Scientist: The target is an outer membrane beta-barrel protein from Flavobacteriaceae: MTSKLKLLTTLMILFSIADTYCQNFEFGVSGGLLNGSSRVMENNASASYSDTGFYLGLYSKIQLNKKIMIIPEIDYGNLNDSSFGFLSARVGYYLNHSFYLQGGGQMTYLFDVLNDEISKTGLDLSLGIGYDITNKFNIQARYALELTNRIKEPTTDVKGKFNWLHIGLGYTF

The starting binder is a nanobody: QVQLVESGGGLVQAEGSLRLSCLVSGDMSRYPLMGWYRQAPGKQREFVARITILGGTKYADSVRGRFTISKDNSKKTLYLQMGSLQPEDTAVYYCRLFSYRDYWGQGTQVTVSS

The two are predicted to dock like this:
């Protein structure tokens, strides 16, 4: 086998591997409604307040097989005069060719917190649904339940948590 | 945006008392946490006291037993009752509200003379 033929064969194999990885990896942008709720819990009592704004995001779709995908996403969110960052990784499971369930983890960041009493970073459980309107357009909704306590006071039973609702559209390139 | 106006500061003798007030321009029930911070000359702003919307309180160790935080939702006012004042309590006192971010008042000067 000549050196030129071995080189050509090697290049063909490397190109096929690269093409396969590119076809399994899609990139997109998202945006929509963001609802955030702030909840304080103390001695079996709770109080909450919510507000609605918007989010914008960049996501990827990593298709593992016909039914299962992984959806890493980074979002910027805004509620009136307050800004937030979101980093999530969700598993999508298709129930048919268009409709999927999703679930995963989310890390949230509060950009406008300046005091030491409140944790800027929180961890959430995200659950939701999605629908592929076309090959490029999707709509989805997901709800995030915070697992962490935002209030740093260790000597009280006071808990502060944020819950998030993302309802939006995505465009996959 | 909510506005906060502090009042009740001034000059007081050591061991004296003052009551600070913070008038809130909107509905106080929107803010899970409310509190007071202070900044002495040449120092960073430090925590003094906070009260939750449910009434739970926390105090800095330096003021525990001497200061009392309270609120009156109907008057839209947050209070700080300061007793047994010492020269080290001299600072600008700031009202704080928190929901998704901090909101601060302009501050009121408290000066404790020996």
């Amino acid at each position: 086998m000549t050196s030129k033929l071995k080189l050509l064969t090697t290049l063909m194999i490397l190109f096929s591997i690269a093409d396969t990885y590119c076809q399994n990896f899609e990139f997109g942008v998202s945006g929509g409604l963001l609802n955030g709720s702030s909840r304080v819990m103390e001695n079996n009592a709770s109080a909450s307040y919510s507000d609605t704004g918007f989010y914008l995001g960049l996501y990827s779709k990593i298709q593992l097989n016909k039914k299962i995908m992984i959806i890493p996403e980074i979002d910027y969110g805004n509620l009136n005069d307050s800004s937030f960052g979101f980093l999530s990784a969700r598993v999508g499971y298709y129930l048919n060719h268009s409709f999927y369930l999703q679930g995963g983890g989310q890390m949230t960041y509060l950009f406008d917190v300046l005091n030491d009493e409140i944790s800027k970073t929180g961890l959430d459980l995200s659950l939701g649904i999605g629908y592929d309107i076309t090959n490029k357009f999707n709509i989805q909704a997901r709800y995030a339940l915070e697992l962490t306590n935002r209030i740093k006071e260790p000597t009280t039973d006071v808990k502060g948590k944020f819950n998030w609702l993302h309802i939006g559209l995505g465009y996959t390139f | 945006q909510v506005q906060l106006v502090e009042s009740g500061g001034g000059l007081v003798q050591a061991e004296g008392s003052l009551r600070l007030s913070c008038l809130v321009s909107g509905d106080m029930s929107r803010y899970p946490l409310m509190g007071w911070y202070r900044q002495a000359p040449g120092k960073q702003r430090e925590f003094v006291a906070r009260i939750t919307i449910l009434g739970g309180t926390k105090y800095a160790d330096s003021v525990r037993g001497r200061f009392t935080i309270s609120k009156d939702n109907s008057k839209k006012t947050l209070y700080l009752q300061m007793g047994s004042l010492q020269p080290e309590d001299t600072a600008v006192y700031y009202c704080r509200l928190f929901s998704y971010r901090d909101y601060w008042g302009q501050g009121t000067q408290v000066t404790v003379s020996s």

How does it sit?

Colleague: All structures and outcomes here are computed, not measured. Numbering is sequential along each chain, with no antibody scheme. The binder's CDR3 lays Y100 against the barrel strands, while R101, D102 and Y103 meet the target's loops around D81 and D112 to N115. CDR2 rests L54 on target residues between V40 and A47, and pairs R50 and K58 with target glutamates. CDR1 touches target V40, Y49, I118 and I151.

Scientist: Each round changes the parent, the best binder so far. L54 contacts target V40, M41, E42, A45, S46 and A47. Is predicted binding preserved, improved or reduced following L54I?

Colleague: Reduced. Of those neighbors, I54 keeps only E42 and A45. Branching nearer the backbone probably covers this patch less well.

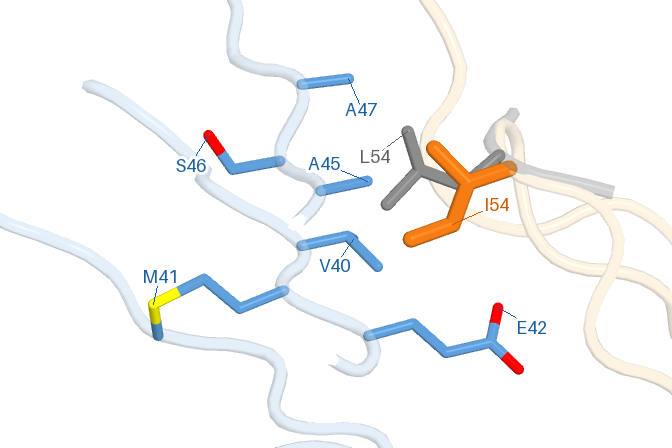
L54I beside target V40, E42 and A45, with the old side chain gray, the new one orange and target residues blue. Here and below, any dashes link polar atoms that lie close in one sampled model; the text counts only contacts that most of the models share.

Scientist: R50 forms a salt bridge with target E117. Does R50P reduce predicted affinity?

Colleague: Yes, sharply. No reliable pose emerges. Proline removes the charge and may also distort the binder's backbone.

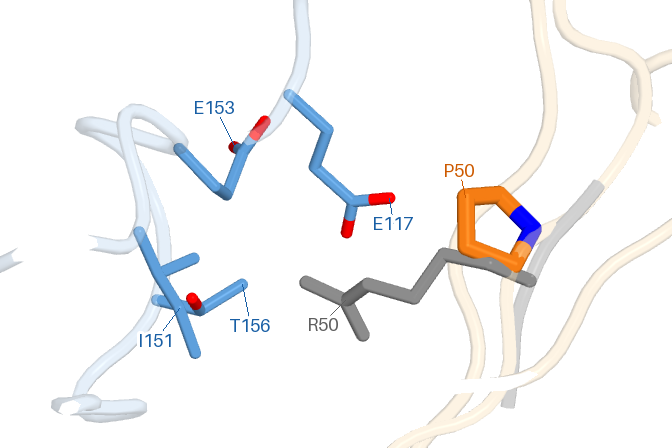
R50P laid onto the parent's pose, near target E117 and E153.

Scientist: R101 forms a salt bridge with target D112, hydrogen-bonds to the D81 backbone and touches S82. Would you classify R101F as affinity-enhancing, affinity-reducing or neutral?

Colleague: Strongly affinity-reducing in the prediction, with no dependable placement. Phenylalanine offers neither charge nor side-chain hydrogen bonds, which likely suits these acidic loops poorly.

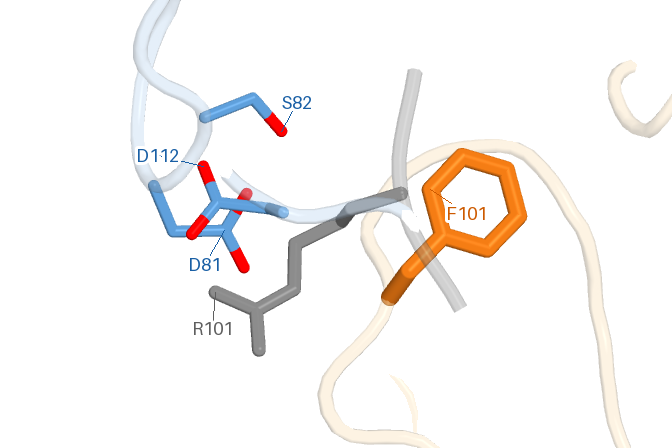
R101F laid onto the parent's pose, near target D81, S82 and D112.

Scientist: L54 covers the patch around target A45, and K58 pairs with target E153. How does binding fare following L54M+K58N?

Colleague: It is predicted to fall steeply. M54 makes a backbone hydrogen bond to target E42 but rests against only E42 and A45. N58 touches target T155, and the salt bridge is gone. Either loss could matter.

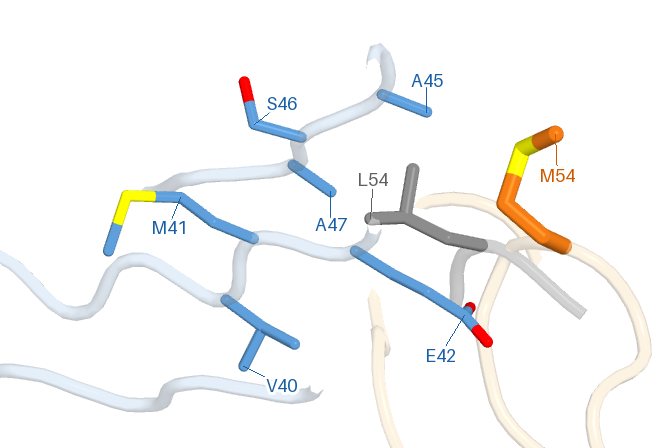
L54M beside target V40, E42 and A45.

Scientist: D102 hydrogen-bonds to the target backbone at L114 and N115. Does D102L lower expected affinity?

Colleague: Yes, greatly, and the binder's position becomes uncertain. Leucine's side chain cannot accept hydrogen bonds, so an anchor to that loop is probably lost.

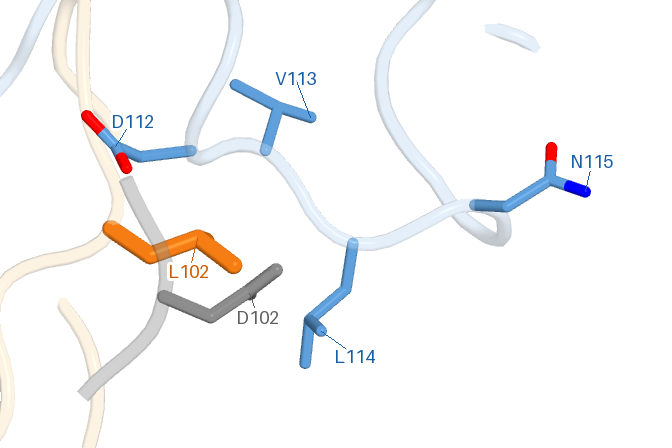
D102L beside target D112, V113, L114 and N115.

Scientist: R50, K58 and R101 pair with target E117, E153 and D112, respectively. How would you classify R50Y+K58I+R101Y?

Colleague: As strongly reducing predicted affinity, without a trustworthy pose. Removing positive charges opposite an acidic surface is a plausible cause, though the changes' shares cannot be separated.

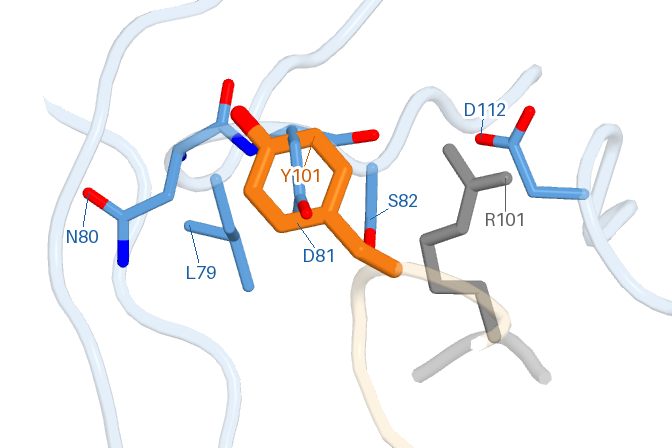
R101Y laid onto the parent's pose, near target D81, S82 and D112.

Scientist: T52 hydrogen-bonds to target E42, and R101 reaches target D81 and D112. Is binding preserved, improved or reduced following T52R+R101Q?

Colleague: Much reduced, by prediction, with no settled pose. Arginine may crowd position 52, and glutamine cannot form a salt bridge.

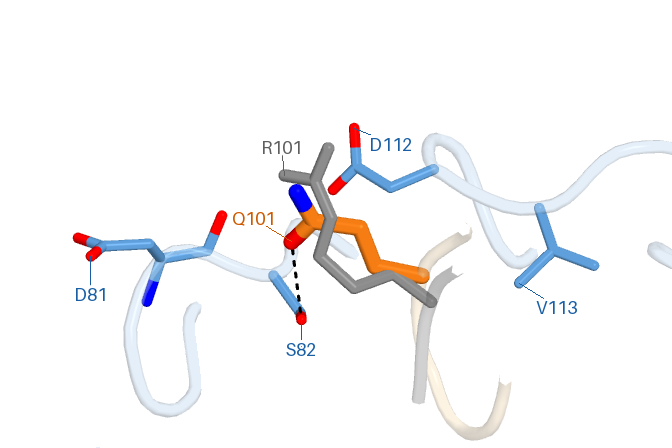
R101Q beside target D81, S82 and D112.

Scientist: R50 meets target E117, G56's backbone bonds to target E42, and Y103 bonds to target D81. Does R50L+G56L+Y103I reduce modelled affinity?

Colleague: Yes, severely, so the starting design remains the parent. The variant cannot be placed reliably. These hydrophobic replacements may collectively be a poor match for acidic partners.

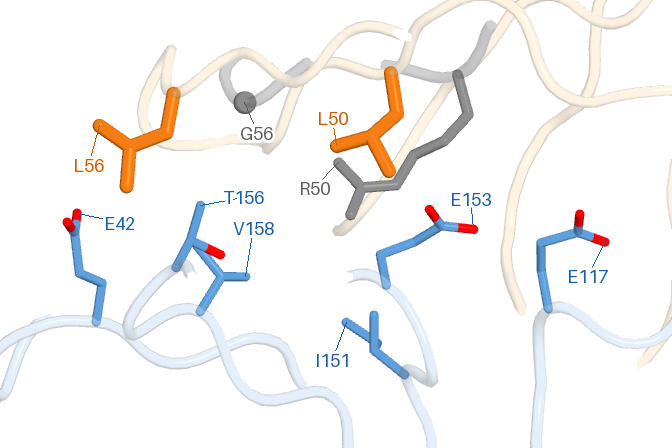
G56L and R50L near target E42, E117 and E153.

Scientist: S99 only grazes target S38 and F162. Y100 lies against target L79, F84 and F162 and hydrogen-bonds to the backbone of G36, Y49 and D51. Is S99Q+Y100F enhancing, reducing or neutral?

Colleague: Affinity-enhancing in the prediction, and it becomes the parent. Q99 leans on target Y49. F100 gives up the hydrogen bonds but keeps the ring's neighbors and adds target S37. The hydroxyl looks dispensable, though either change could supply the gain.

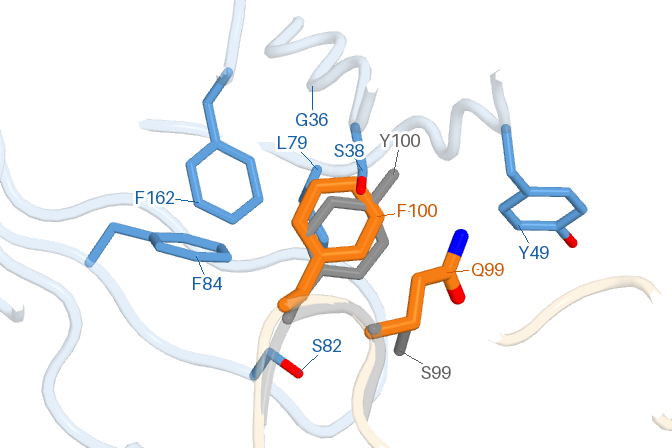
S99Q+Y100F among target S38, Y49, L79, F84 and F162.

Scientist: F98 touches target V113, I118 and F162. Does F98Y reduce affinity?

Colleague: No, predicted affinity is about the same, and the parent stays. Y98 keeps target V113 and I118 but loses F162. Elsewhere, new framework contacts may offset the loss of binder R96's salt bridge to target E117.

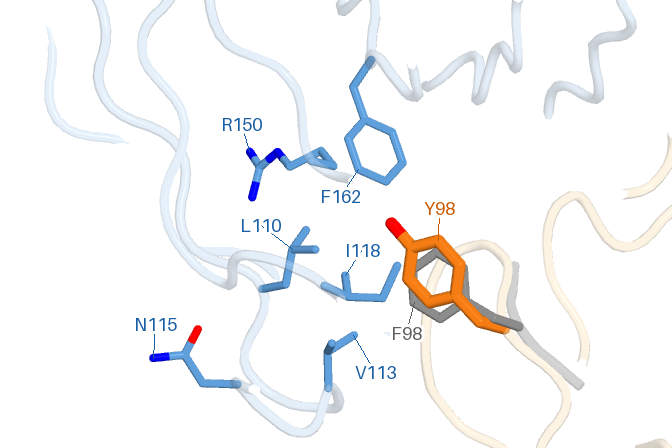
F98Y beside target V113, I118 and F162.

Scientist: F100 reaches target L79 and F84, while R101 pairs with target D112. Which class fits F100L+R101Q?

Colleague: Affinity-reducing, as modelled. The pose shifts, L100 loses L79 and F84, and Q101 holds target S82 but neither D81 nor D112. Both shorter reach and lost charge may contribute.

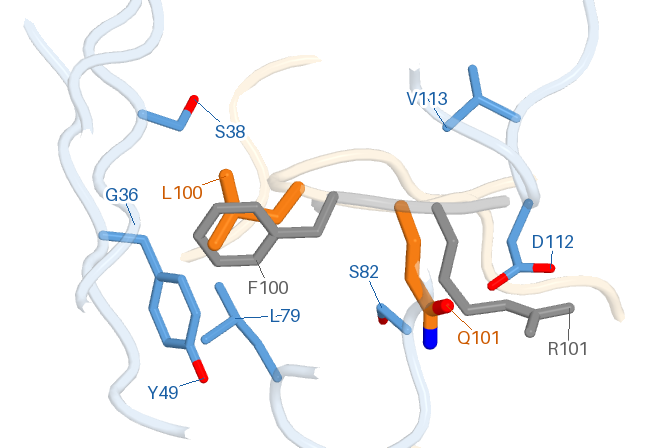
F100L+R101Q near target Y49, L79, S82 and D112.

Scientist: L54 covers the patch by target V40, R101 engages target D81 and D112, and D102 bonds to target D112, L114 and N115. What happens to binding following L54Q+R101Y+D102T?

Colleague: A large drop is predicted. Q54 bonds to target E42 and N43 but covers less of the patch. Y101 bonds to target Y49 but leaves both aspartates, and T102 scarcely reaches its loop. The new bonds apparently cannot replace the old attachments.

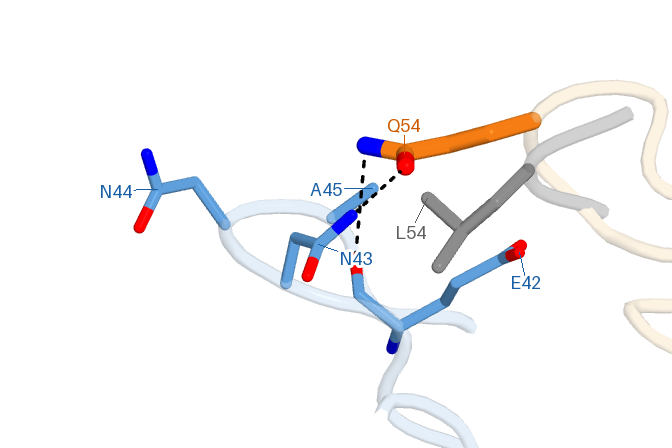
L54Q near target E42, N43 and A45, with the parent laid onto the new pose.

Scientist: L54 and D102 have those same contacts, and Y103 bonds to target D81. Does L54M+D102I+Y103K reduce computed affinity?

Colleague: Yes, drastically, leaving no credible pose. D102I is a suspect because it resembles D102L, but this round does not isolate it.

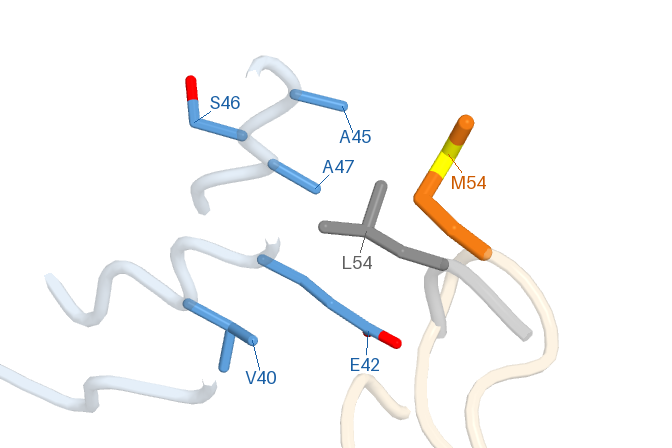
L54M laid onto the parent's pose, near target V40, E42 and A45.

Scientist: P32 touches target V40, I53 just brushes target A47, and G56's backbone bonds to target E42. How would you classify P32I+I53V+G56S?

Colleague: As enhancing predicted affinity, so all three carry forward. I32 spans target S38 and V40, and V53 meets target V40 and A47. S56 loses the E42 bond, and binder R50 loses its salt bridge. Better hydrophobic packing on the strands may outweigh those losses, but no single change can take the credit.

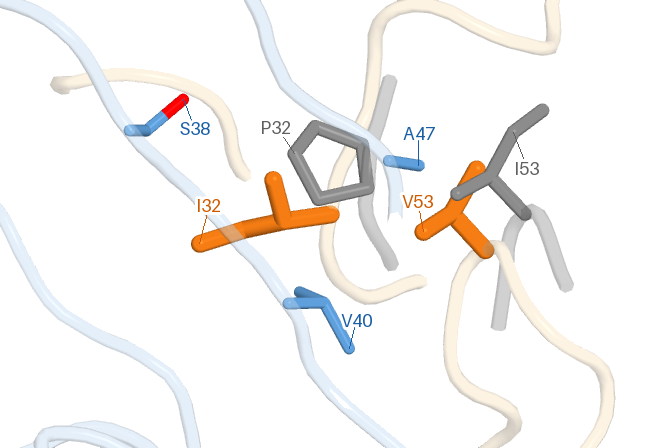
P32I and I53V beside target S38, V40 and A47.

Scientist: Y103 rests against target D81 and hydrogen-bonds to it. Is binding preserved, improved or reduced following Y103K alone?

Colleague: Preserved, in the prediction, so the parent keeps Y103. K103 forms a salt bridge with D81, probably trading one useful polar contact for another.

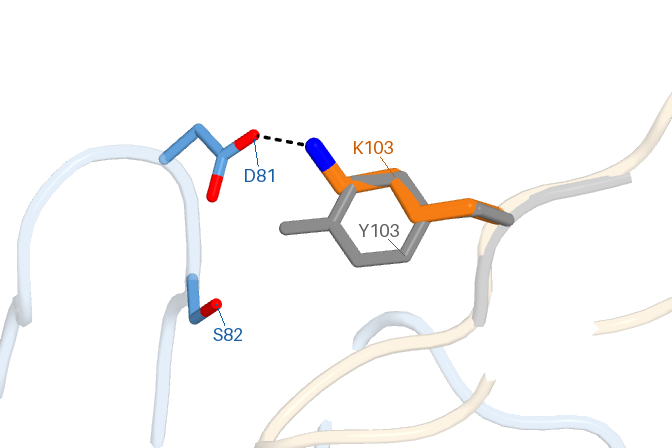
Y103K beside target D81 and S82.

Scientist: F98 now contacts target L110, V113, I118 and F162. Does F98I reduce predicted affinity?

Colleague: No, it raises it, and this becomes the parent. I98 keeps only I118, so its own contacts do not explain the gain. Binder I32 newly reaches target I151 and F162, suggesting that the smaller residue lets CDR1 settle closer.

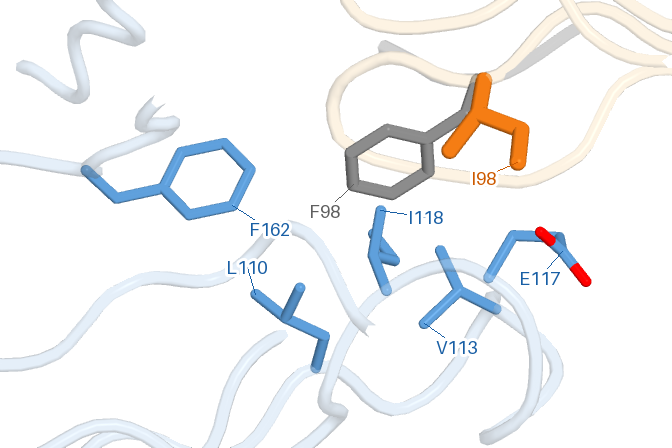
F98I among target L110, V113, I118 and F162.

Scientist: F100 lies against target G36, S37, Y49, L79, F84 and F162. Is F100L alone enhancing, reducing or neutral?

Colleague: Affinity-reducing, by prediction, so F100 stays. L100 loses G36, L79 and F84. An aromatic ring probably spans this broad patch better than leucine can.

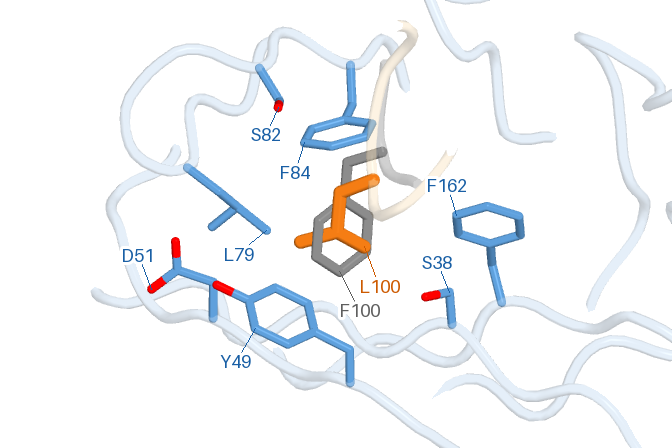
F100L among target Y49, L79, F84 and F162.

Scientist: Which design comes out best overall?

Colleague: The one carrying P32I+I53V+G56S+F98I+S99Q+Y100F. It is predicted to bind far better than the start, with a confidently modelled interface: QVQLVESGGGLVQAEGSLRLSCLVSGDMSRYILMGWYRQAPGKQREFVARITVLGSTKYADSVRGRFTISKDNSKKTLYLQMGSLQPEDTAVYYCRLIQFRDYWGQGTQVTVSS

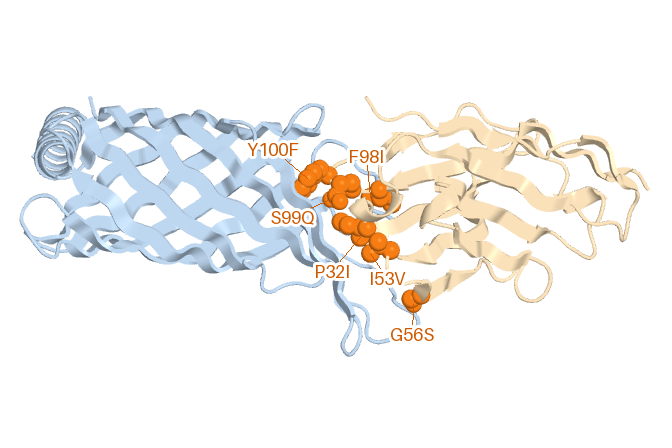
The final complex, with the target pale blue, the binder pale orange and side chains that differ from the start as orange spheres.

Scientist: So what does this target want from a binder?

Colleague: The predictions favor well-fitted hydrophobic side chains on the strands and polar or charged ones at the loops. For packing, that means an aromatic ring at binder position 100, leucine at 54 and isoleucine over a ring at 98. I32, V53 and Q99 add strand contacts, although each is supported only in combination.

At the loops, the predictions favor R101 between target D81 and D112, and D102 bonding to the target backbone around L114. They also favor keeping R50 and K58, which face target E117 and E153 in the final model, though K58 is never changed alone. Position 103 accepts tyrosine or lysine as a partner for target D81.

They disfavor proline at 50, hydrophobic replacements at 101 or 102, and side chains at 54 or 100 that cover less of the barrel.